The target is a DUF4177 domain-containing protein.

Target sequence: MKNLFISLAIVLFSFLETNAQVEYKIVTSVESIVPSGLGRSRMISANEEKNYKDFTSTQTKEDRSRNKSKRDEIRVKDFDETKLLNFYNLSGIRFQNIAANDALMTSKINTMAKEGWELAFVTSAVESEAGKDDGKGIFITRYIFKRNKQ

Starting minibinder sequence: MSPEEKAEIWEDLREMYRQSLEDIPDDEASIMRLIRKALKLSKSYGFSLDEAFDLLTTVFDEDLVRKVFAQ

Modelled complex:
Amino acid sequence: MKNLFISLAIVLFSFLETNAQVEYKIVTSVESIVPSGLGRSRMISANEEKNYKDFTSTQTKEDRSRNKSKRDEIRVKDFDETKLLNFYNLSGIRFQNIAANDALMTSKINTMAKEGWELAFVTSAVESEAGKDDGKGIFITRYIFKRNKQ
Amino acid sequence: MSPEEKAEIWEDLREMYRQSLEDIPDDEASIMRLIRKALKLSKSYGFSLDEAFDLLTTVFDEDLVRKVFAQ
């Protein structure tokens, strides 16, 4: 009798765990890597929620209707912007600027962790137009956090 | 661009130019090359020639800035 009740409790806890909902949050850093020092590096996160369905149409063989919302409705006005330093100044690369950005990004990750967010994925990409135009060059990193809904 | 954003860009550029000056040889030719780069970057952000002059003279020797502007 006791062993059956304990087994049922374990199974019920397992079901509760498998039904827990997860939420995600993306933070993006954009860092200028332009040798001229052009650009304003920053870390961005939205404070507004959007429902992607409001901006989505389903394309099928039978229905090619487009979503009627305007692109301006996608814009956010409430977001956090953290200053970051560019990799270059006018004299060359400044490794101390990279270290400073790392300190700020570490501070953000630790703050997110205190709020229950786990860093789940990191991805980065670079755009560089070497040898043609010194006005371009960005290093983009997306931090994808997750947590169980409270 | 809001006046507050423009003021923030001004201070960001001023600090970058000051830091850049610390990192180069202190001969006139090196400093004048840096001033030319700083002028070009200031204009890229939409500062007028008068505004760029005022900004550059907060960092660089005014006589050298005037030499660059006269060229």
């Amino acid at each position: 009798m006791k062993n059956l009740f304990i087994s049922l409790a374990i199974v019920l806890f397992s079901f509760l765990e498998t039904n827990a909902q997860v939420e995600y949050k993306i933070v993006t850093s954009v860092e200028s890597i332009v040798p001229s020092g052009l650009g304003r590096s920053r870390m961005i996160s939205a404070n507004e929620e959007k429902n992607y369905k409001d901006f989505t149409s389903t394309q099928t063989k039978e229905d090619r209707s487009r979503n009627k919302s305007k692109r301006d409705e996608i814009r956010v006005k409430d977001f956090d912007e953290t200053k970051l330093l560019n990799f270059y100044n006018l004299s060359g690369i400044r490794f101390q600027n990279i270290a400073a950005n790392d300190a700020l990004m570490t501070s953000k990750i630790n703050t997110m962790a205190k709020e229950g967010w786990e860093l789940a994925f990191v991805t980065s990409a670079v755009e560089s137009e070497a040898g043609k135009d010194d006005g371009k060059g960005i290093f983009i990193t997306r931090y994808i956090f997750k947590r169980n809904k409270q | 661009m809001s006046p507050e954003e423009k003021a923030e860009i001004w201070e960001d550029l001023r600090e970058m130019y000051r830091q850049s000056l610390e990192d180069i040889p202190d001969d006139e030719a090196s400093i004048m090359r840096l001033i030319r780069k700083a002028l070009k970057l200031s204009k890229s952000y939409g500062f007028s020639l008068d505004e760029a002059f005022d900004l550059l003279t907060t960092v660089f020797d005014e006589d050298l800035v005037r030499k660059v502007f006269a060229q």

All structures and effects on binding here are a prediction model's educated guesses, not measurements.

## Mutant 1

The template, meaning the best design so far, is initially the starting binder, whose pose is too uncertain to assign contacts. Is A38L+L41M, in its helix 2, tolerated without loss of affinity?

Prediction: No, affinity is lost. The mutant has no reliable pose either, so contacts cannot explain the loss. Both swaps are dropped.

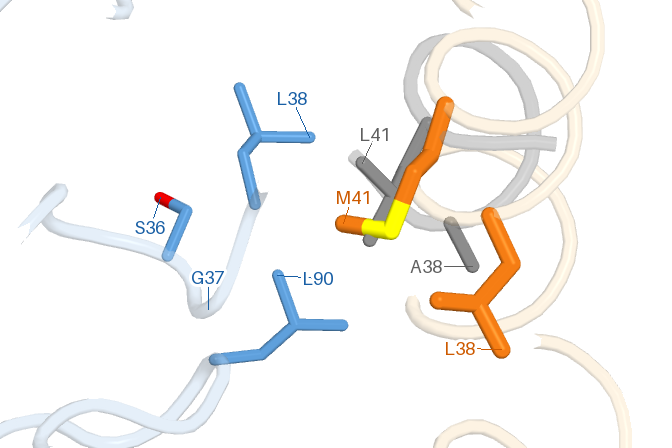
A38L+L41M near target S36, L38 and L90, with old side chains gray, new ones orange and target residues blue. Dashes in these pictures mark polar contacts in a single prediction; the text goes by what most predictions agree on, which may be fewer bonds.

## Mutant 2

Binder D12 (helix 1) and K37 (helix 2) have no established partners. Does D12Q+K37M compromise binding?

Prediction: No, binding is about the same. Q12 rests against target L38 and M37 against target L90, but these contacts bring no clear benefit, and the template stays.

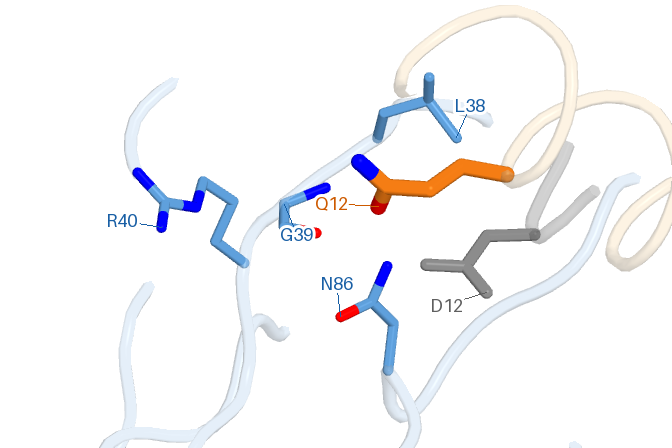
D12Q near target L38, R40 and N86.

## Mutant 3

What binder Y17 and S20 touch from helix 1 is uncertain. Does Y17K+S20R weaken or strengthen binding?

Prediction: It weakens binding. With the added positive charges the pose remains unresolved, leaving the cause unclear. Neither swap is kept.

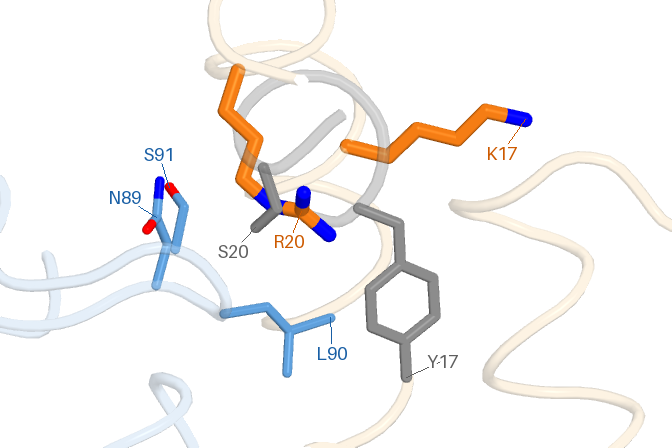
Y17K+S20R beside target N89, L90 and S91.

## Mutant 4

Neither M16 (helix 1) nor K37 has defined contacts in the template. Does M16N+K37I leave binding better or worse?

Prediction: Neither; binding looks about equal. No dependable pose emerges, and the template is unchanged.

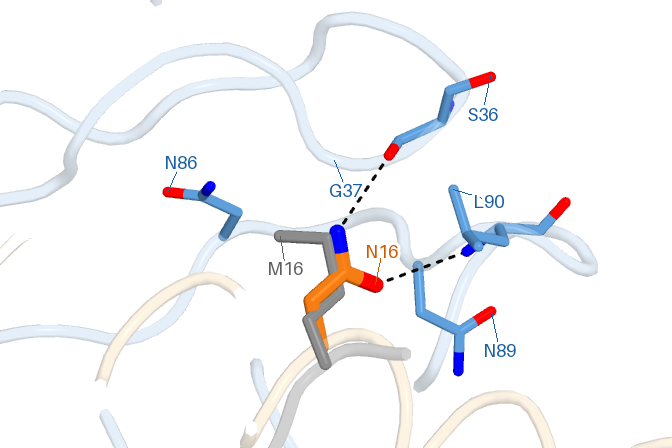
M16N near target S36, N89 and L90.

## Mutant 5

Binder Y17 and A38 lie on different helices, their partners unknown. Is Y17F+A38M tolerated without loss of affinity?

Prediction: No, affinity falls. Without a trustworthy pose, the lost hydroxyl at position 17 cannot be weighed against the added bulk at 38. The pair is discarded.

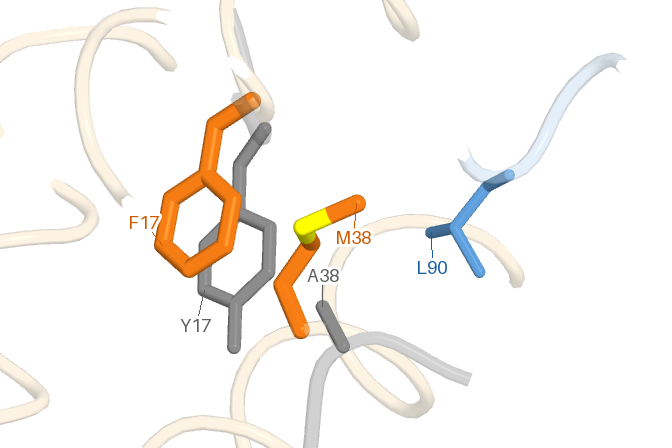
Y17F+A38M with target L90.

## Mutant 6

Binder E8 and S20, both in helix 1, cannot be placed reliably on the target. Does E8I+S20N compromise binding?

Prediction: Yes, binding is compromised. The mutant's placement is also doubtful and offers no explanation. The template stands.

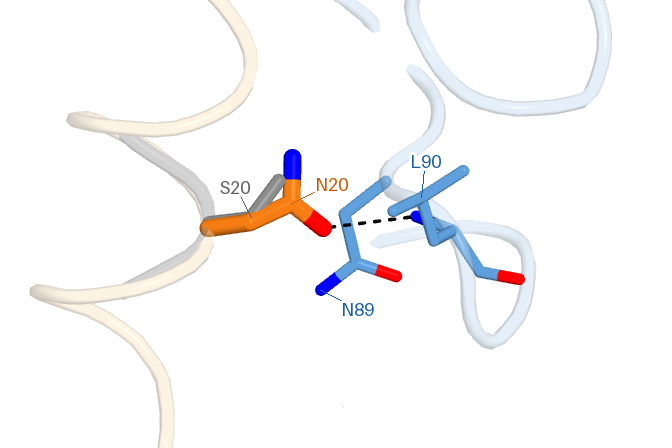
S20N near target N89 and L90, with the old binder overlaid on the new pose.

## Mutant 7

Binder D23 ends helix 1 and, like K37, has no assignable contacts. Does removing both charges with D23N+K37I weaken or strengthen binding?

Prediction: It weakens binding, for reasons the uncertain pose does not reveal. Neither swap carries forward.

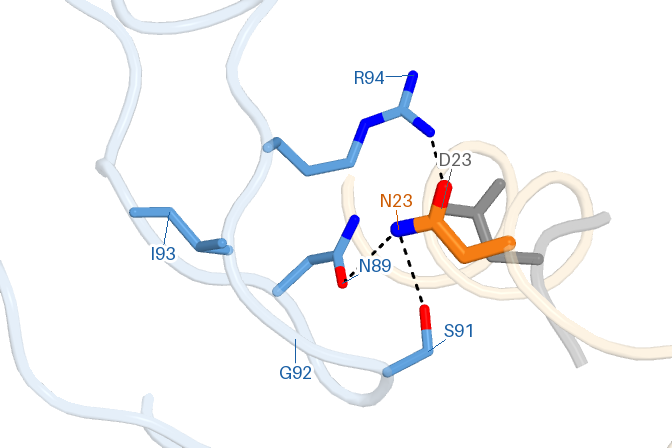
D23N near target N89, S91 and R94.

## Mutant 8

The partners of binder Q19, in helix 1, are undetermined. Does Q19D bind better or worse than the template?

Prediction: Neither; the two look about equal. D19 lies against target R94, forming a salt bridge and a backbone hydrogen bond with it. The cost of stripping water from the charges may offset their attraction. Q19 stays.

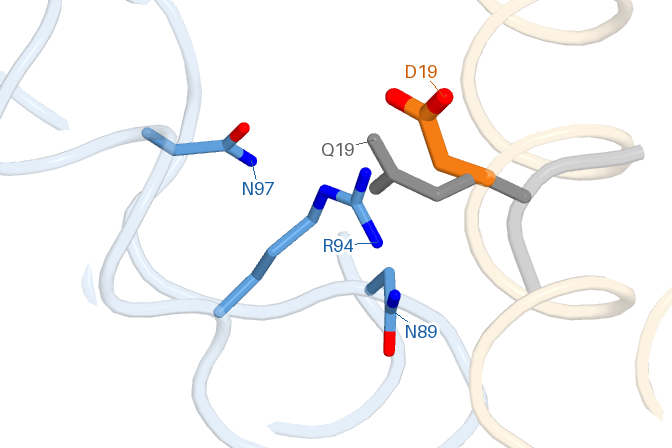
Q19D beside target N89, R94 and N97.

## Mutant 9

Binder S44, in helix 2, has no known contact. Is S44A tolerated without loss of affinity?

Prediction: Yes, with affinity roughly unchanged. Alanine generally suits helices, but the pose remains unsettled and the swap is not adopted.

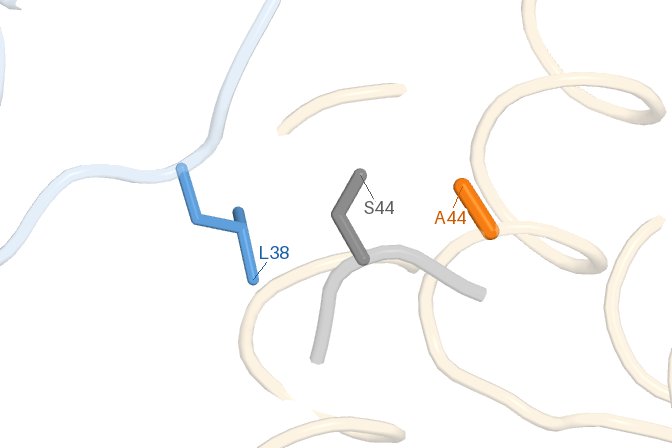
S44A with target L38.

## Mutant 10

Binder Y17 and I24, the latter in the loop after helix 1, lack reliable contacts. Does Y17Q+I24V compromise binding?

Prediction: No, binding holds about level. There is still no clear interface to interpret, and the template is retained.

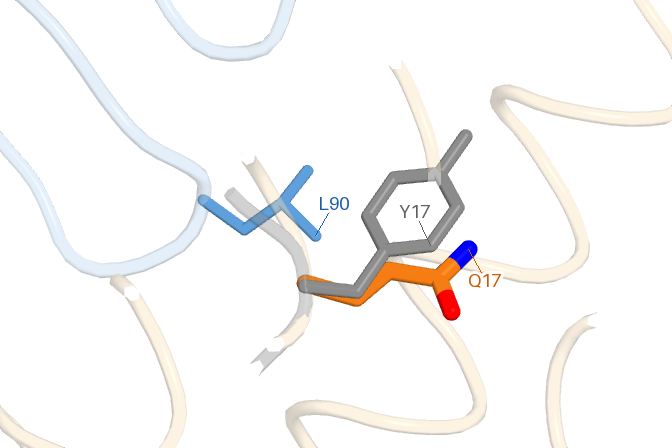
Y17Q with target L90.

## Mutant 11

Binder M16 and Y45 (helix 2) have no settled partners. Does M16N+Y45I weaken or strengthen binding?

Prediction: It strengthens binding, and this mutant becomes the template. In a now well-defined pose, N16 hydrogen-bonds to the backbone of target S36 and L90 and leans on N89, while I45 meets target L38. An amide plausibly suits exposed loop backbone, and isoleucine suits a leucine. M16N brought no gain alongside K37I, so Y45I or the combination may be what matters.

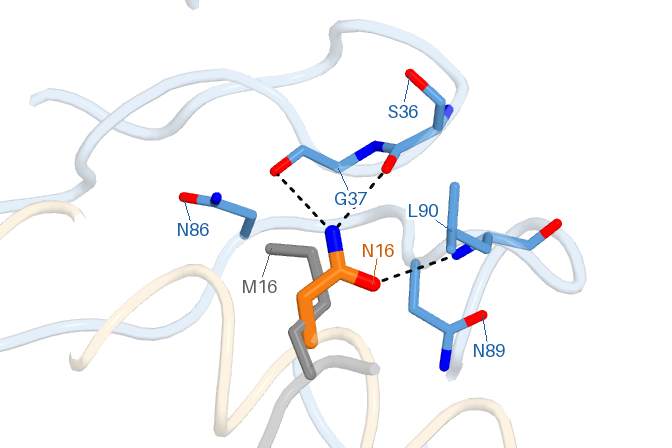
M16N among target S36, G37, N89 and L90.

## Mutant 12

Binder S20 now sits against target L90, hydrogen-bonds to its backbone, and makes a backbone hydrogen bond with target S91. Does S20Y leave binding better or worse?

Prediction: Far worse, and the defined pose is lost. A tyrosine ring probably cannot fit where serine approaches the target loop so closely. S20 stays.

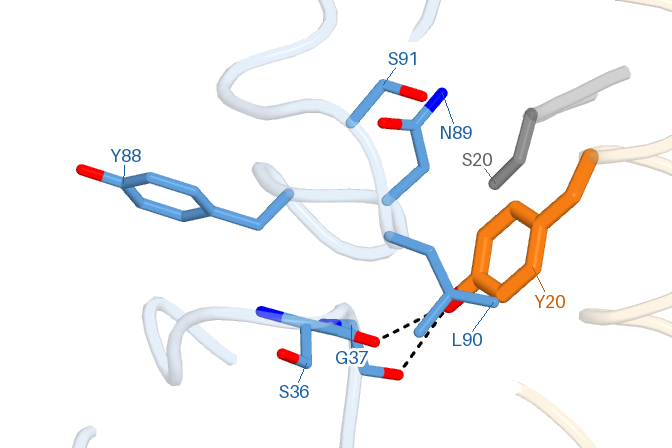
S20Y near target Y88, N89, L90 and S91.

## Mutant 13

Binder D12 forms salt bridges with target R40 and R42, while N16 bonds to the backbone of target S36 and L90. Is D12E+N16F tolerated without loss of affinity?

Prediction: No, affinity drops sharply and the pose becomes unreliable. Phenylalanine cannot replace the amide's hydrogen bonds, a likely cause, though the longer glutamate could also misplace its charge. Both swaps are rejected.

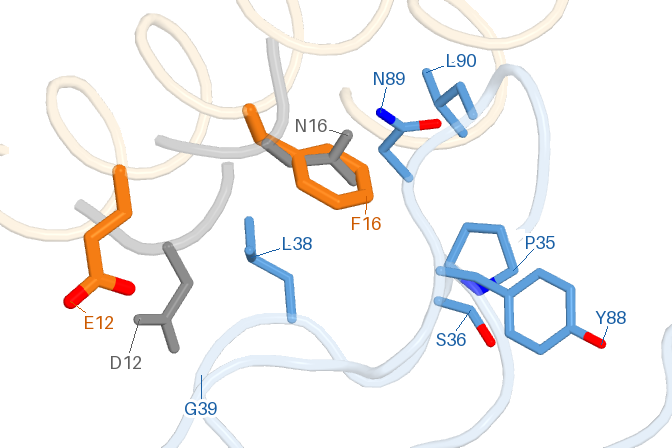
D12E+N16F near target S36, L38, N89 and L90.

## Mutant 14

In the binder's helix 2, S30 has no lasting target contact and L41 only grazes target S36, L38 and L90. Does S30T+L41A compromise binding?

Prediction: It doesn't; it strengthens it, giving a new template. A41 nestles against target L38, while T30 makes no persistent contact. Binder N16 trades its bonds to target S36 and L90 for the Y88 backbone. Target N89 gains a hydrogen bond from Q19 and contact with S20, but loses its bond to D23. The smaller alanine may let the helices settle more snugly, though its effect is not separated from that of S30T.

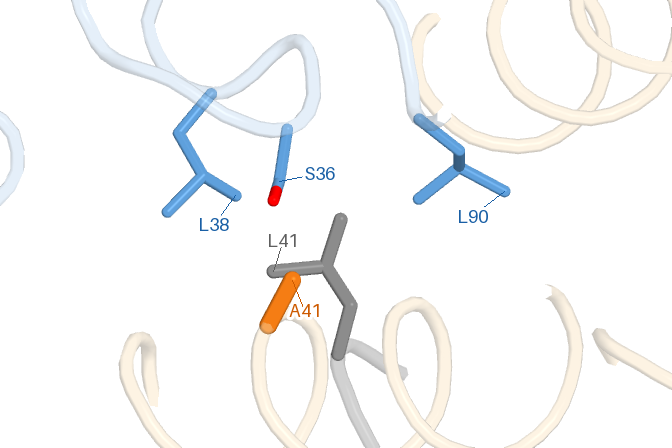
L41A beside target S36, L38 and L90.

## Mutant 15

Binder A41 and I45 both touch target L38. Does A41L+I45A weaken or strengthen binding?

Prediction: It weakens binding greatly, so the template stays. L41 still reaches target L38, but A45 does not. N16 reverts to its earlier backbone partners, and the hydrogen bonds from Q19 to target N89 and from K37 to target L90 disappear. Bulk seems to belong at position 45 rather than 41, although either swap could dominate the loss.

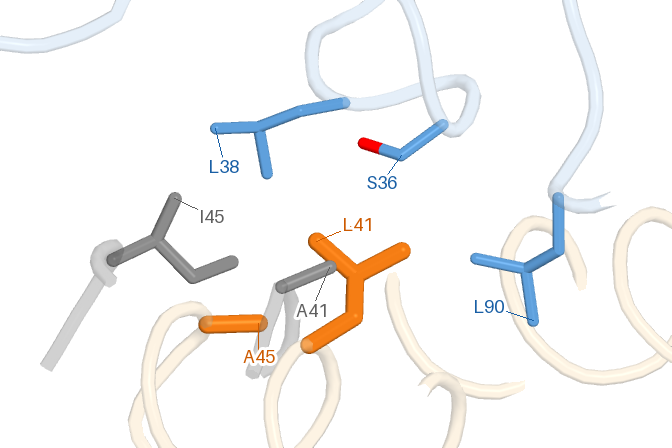
A41L+I45A with target S36, L38 and L90.

## Mutant 16

Binder Y17 lies against target L90. Does Y17W bind better or worse than the template?

Prediction: Better, and the swap is kept. W17 maintains the L90 contact and adds a hydrogen bond to the backbone of target S36, while binder F60, in a loop, also comes to touch L90. The indole probably helps by combining a broad nonpolar face with an NH donor.

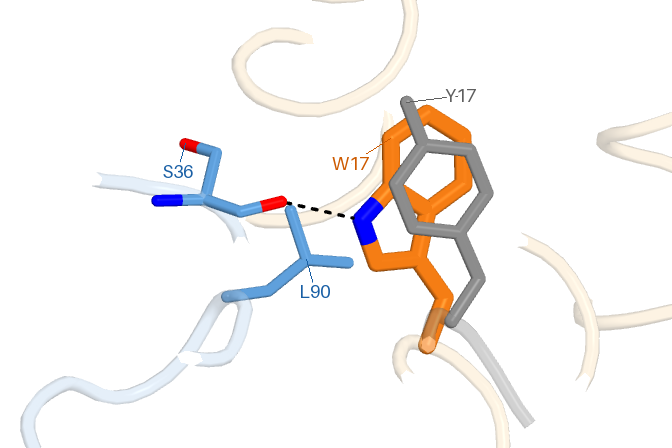
Y17W beside target S36 and L90.

## Mutant 17

Binder W17 engages target S36 and L90, and I45 contacts target L38. Is W17F+I45Y tolerated without loss of affinity?

Prediction: No, affinity is lost, and the template stands. F17 touches L90 but cannot bond to S36, and Y45 exchanges the L38 contact for a hydrogen bond to the backbone of target G39. Binder A38 and A41 lose their packing, and N16 shifts from target Y88 to S36, G37 and L90. The new hydrogen bonds apparently do not make up for the lost indole bond and nonpolar contacts.

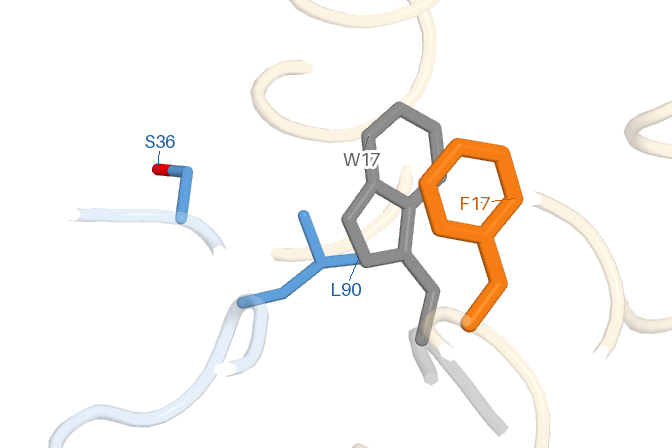
W17F beside target S36 and L90.

## Mutant 18

In the binder's loop after helix 1, I24 just brushes target S91 and D26 has no stable target partner. Does I24V+D26N compromise binding?

Prediction: No, binding improves, and both swaps enter the template. V24 and N26 touch no more than their predecessors, so direct contacts do not explain the gain. Elsewhere, Q19 gains a hydrogen bond to target R94 and D23 to target N89, while S20 loses its bond to target S91. The altered loop may reposition the end of helix 1.

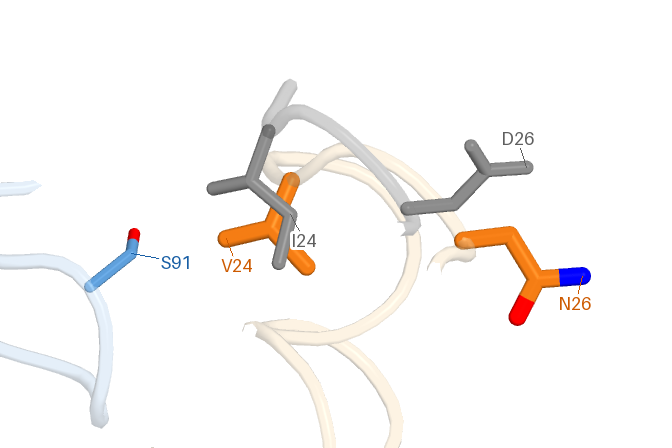
I24V+D26N with target S91.

## Mutant 19

Binder S20 touches target N89 and L90 and bonds to the L90 backbone; D23 hydrogen-bonds to N89 and forms a salt bridge with target R94. Does S20L+D23Y weaken or strengthen binding?

Prediction: It weakens binding severely, and neither swap is kept. L20 still touches N89 and L90, and Y23 touches R94, but their polar bonds are gone. N16 and Q19 also lose hydrogen bonds to target Y88 and N89, respectively. New contacts, including a salt bridge from binder E15 to target K83, seem unable to replace this polar network.

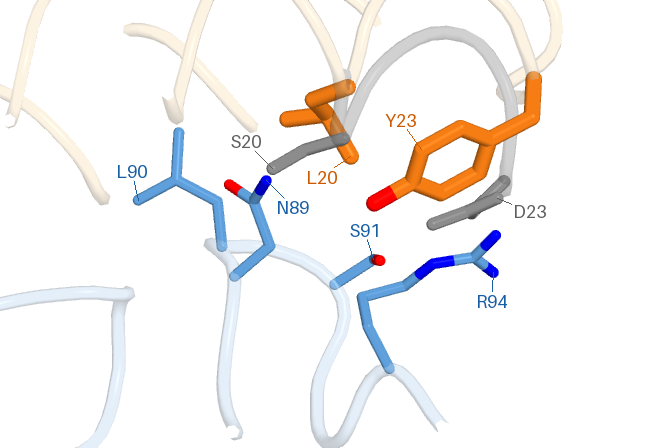
S20L+D23Y near target N89, L90, S91 and R94.

## What the target wants

The best design is mutant 18, which carries M16N+Y17W+I24V+D26N+S30T+L41A+Y45I. It has a confidently modelled interface and is predicted to bind far better than the starting binder.

Final sequence: MSPEEKAEIWEDLRENWRQSLEDVPNDEATIMRLIRKALKASKSIGFSLDEAFDLLTTVFDEDLVRKVFAQ

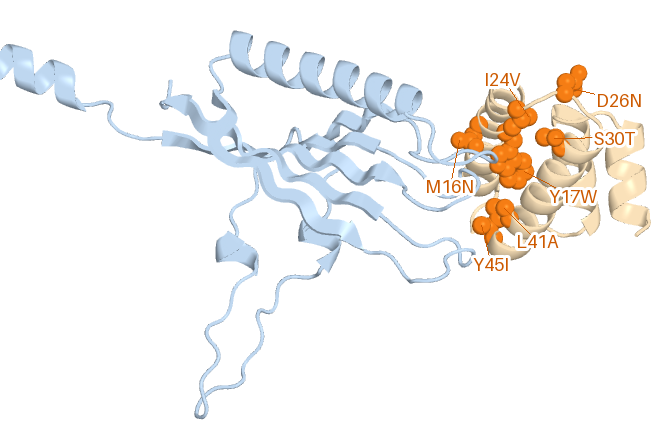
The whole final complex, with the target pale blue, the binder pale orange and side chains that differ from the start as orange spheres.

The predictions favor nonpolar cover for the target's loop leucines. Binder W17, L34, A38 and F60 surround target L90, with tryptophan also bonding to the target S36 backbone. Target L38 is best served by a small residue at binder position 41 together with a branched aliphatic one at 45.

They also favor compact polar side chains along helix 1. Binder N16 and S20 bond to the backbone of target Y88 and L90, Q19 to target N89, R94 and N97, and D23 to target N89. From helix 2, K37 also bonds to the L90 backbone. Complementary charges complete the modelled interface, though their individual worth is untested: binder E8 pairs with target R40, D12 with R42, E22 and D23 with R94, and K40 with D133.

The clearest thing to avoid is bulk at binder position 20. On the less direct evidence of paired swaps, the predictions also disfavor aromatic rings at 16, 23 and 45, phenylalanine at 17, and moving bulk from 45 to 41.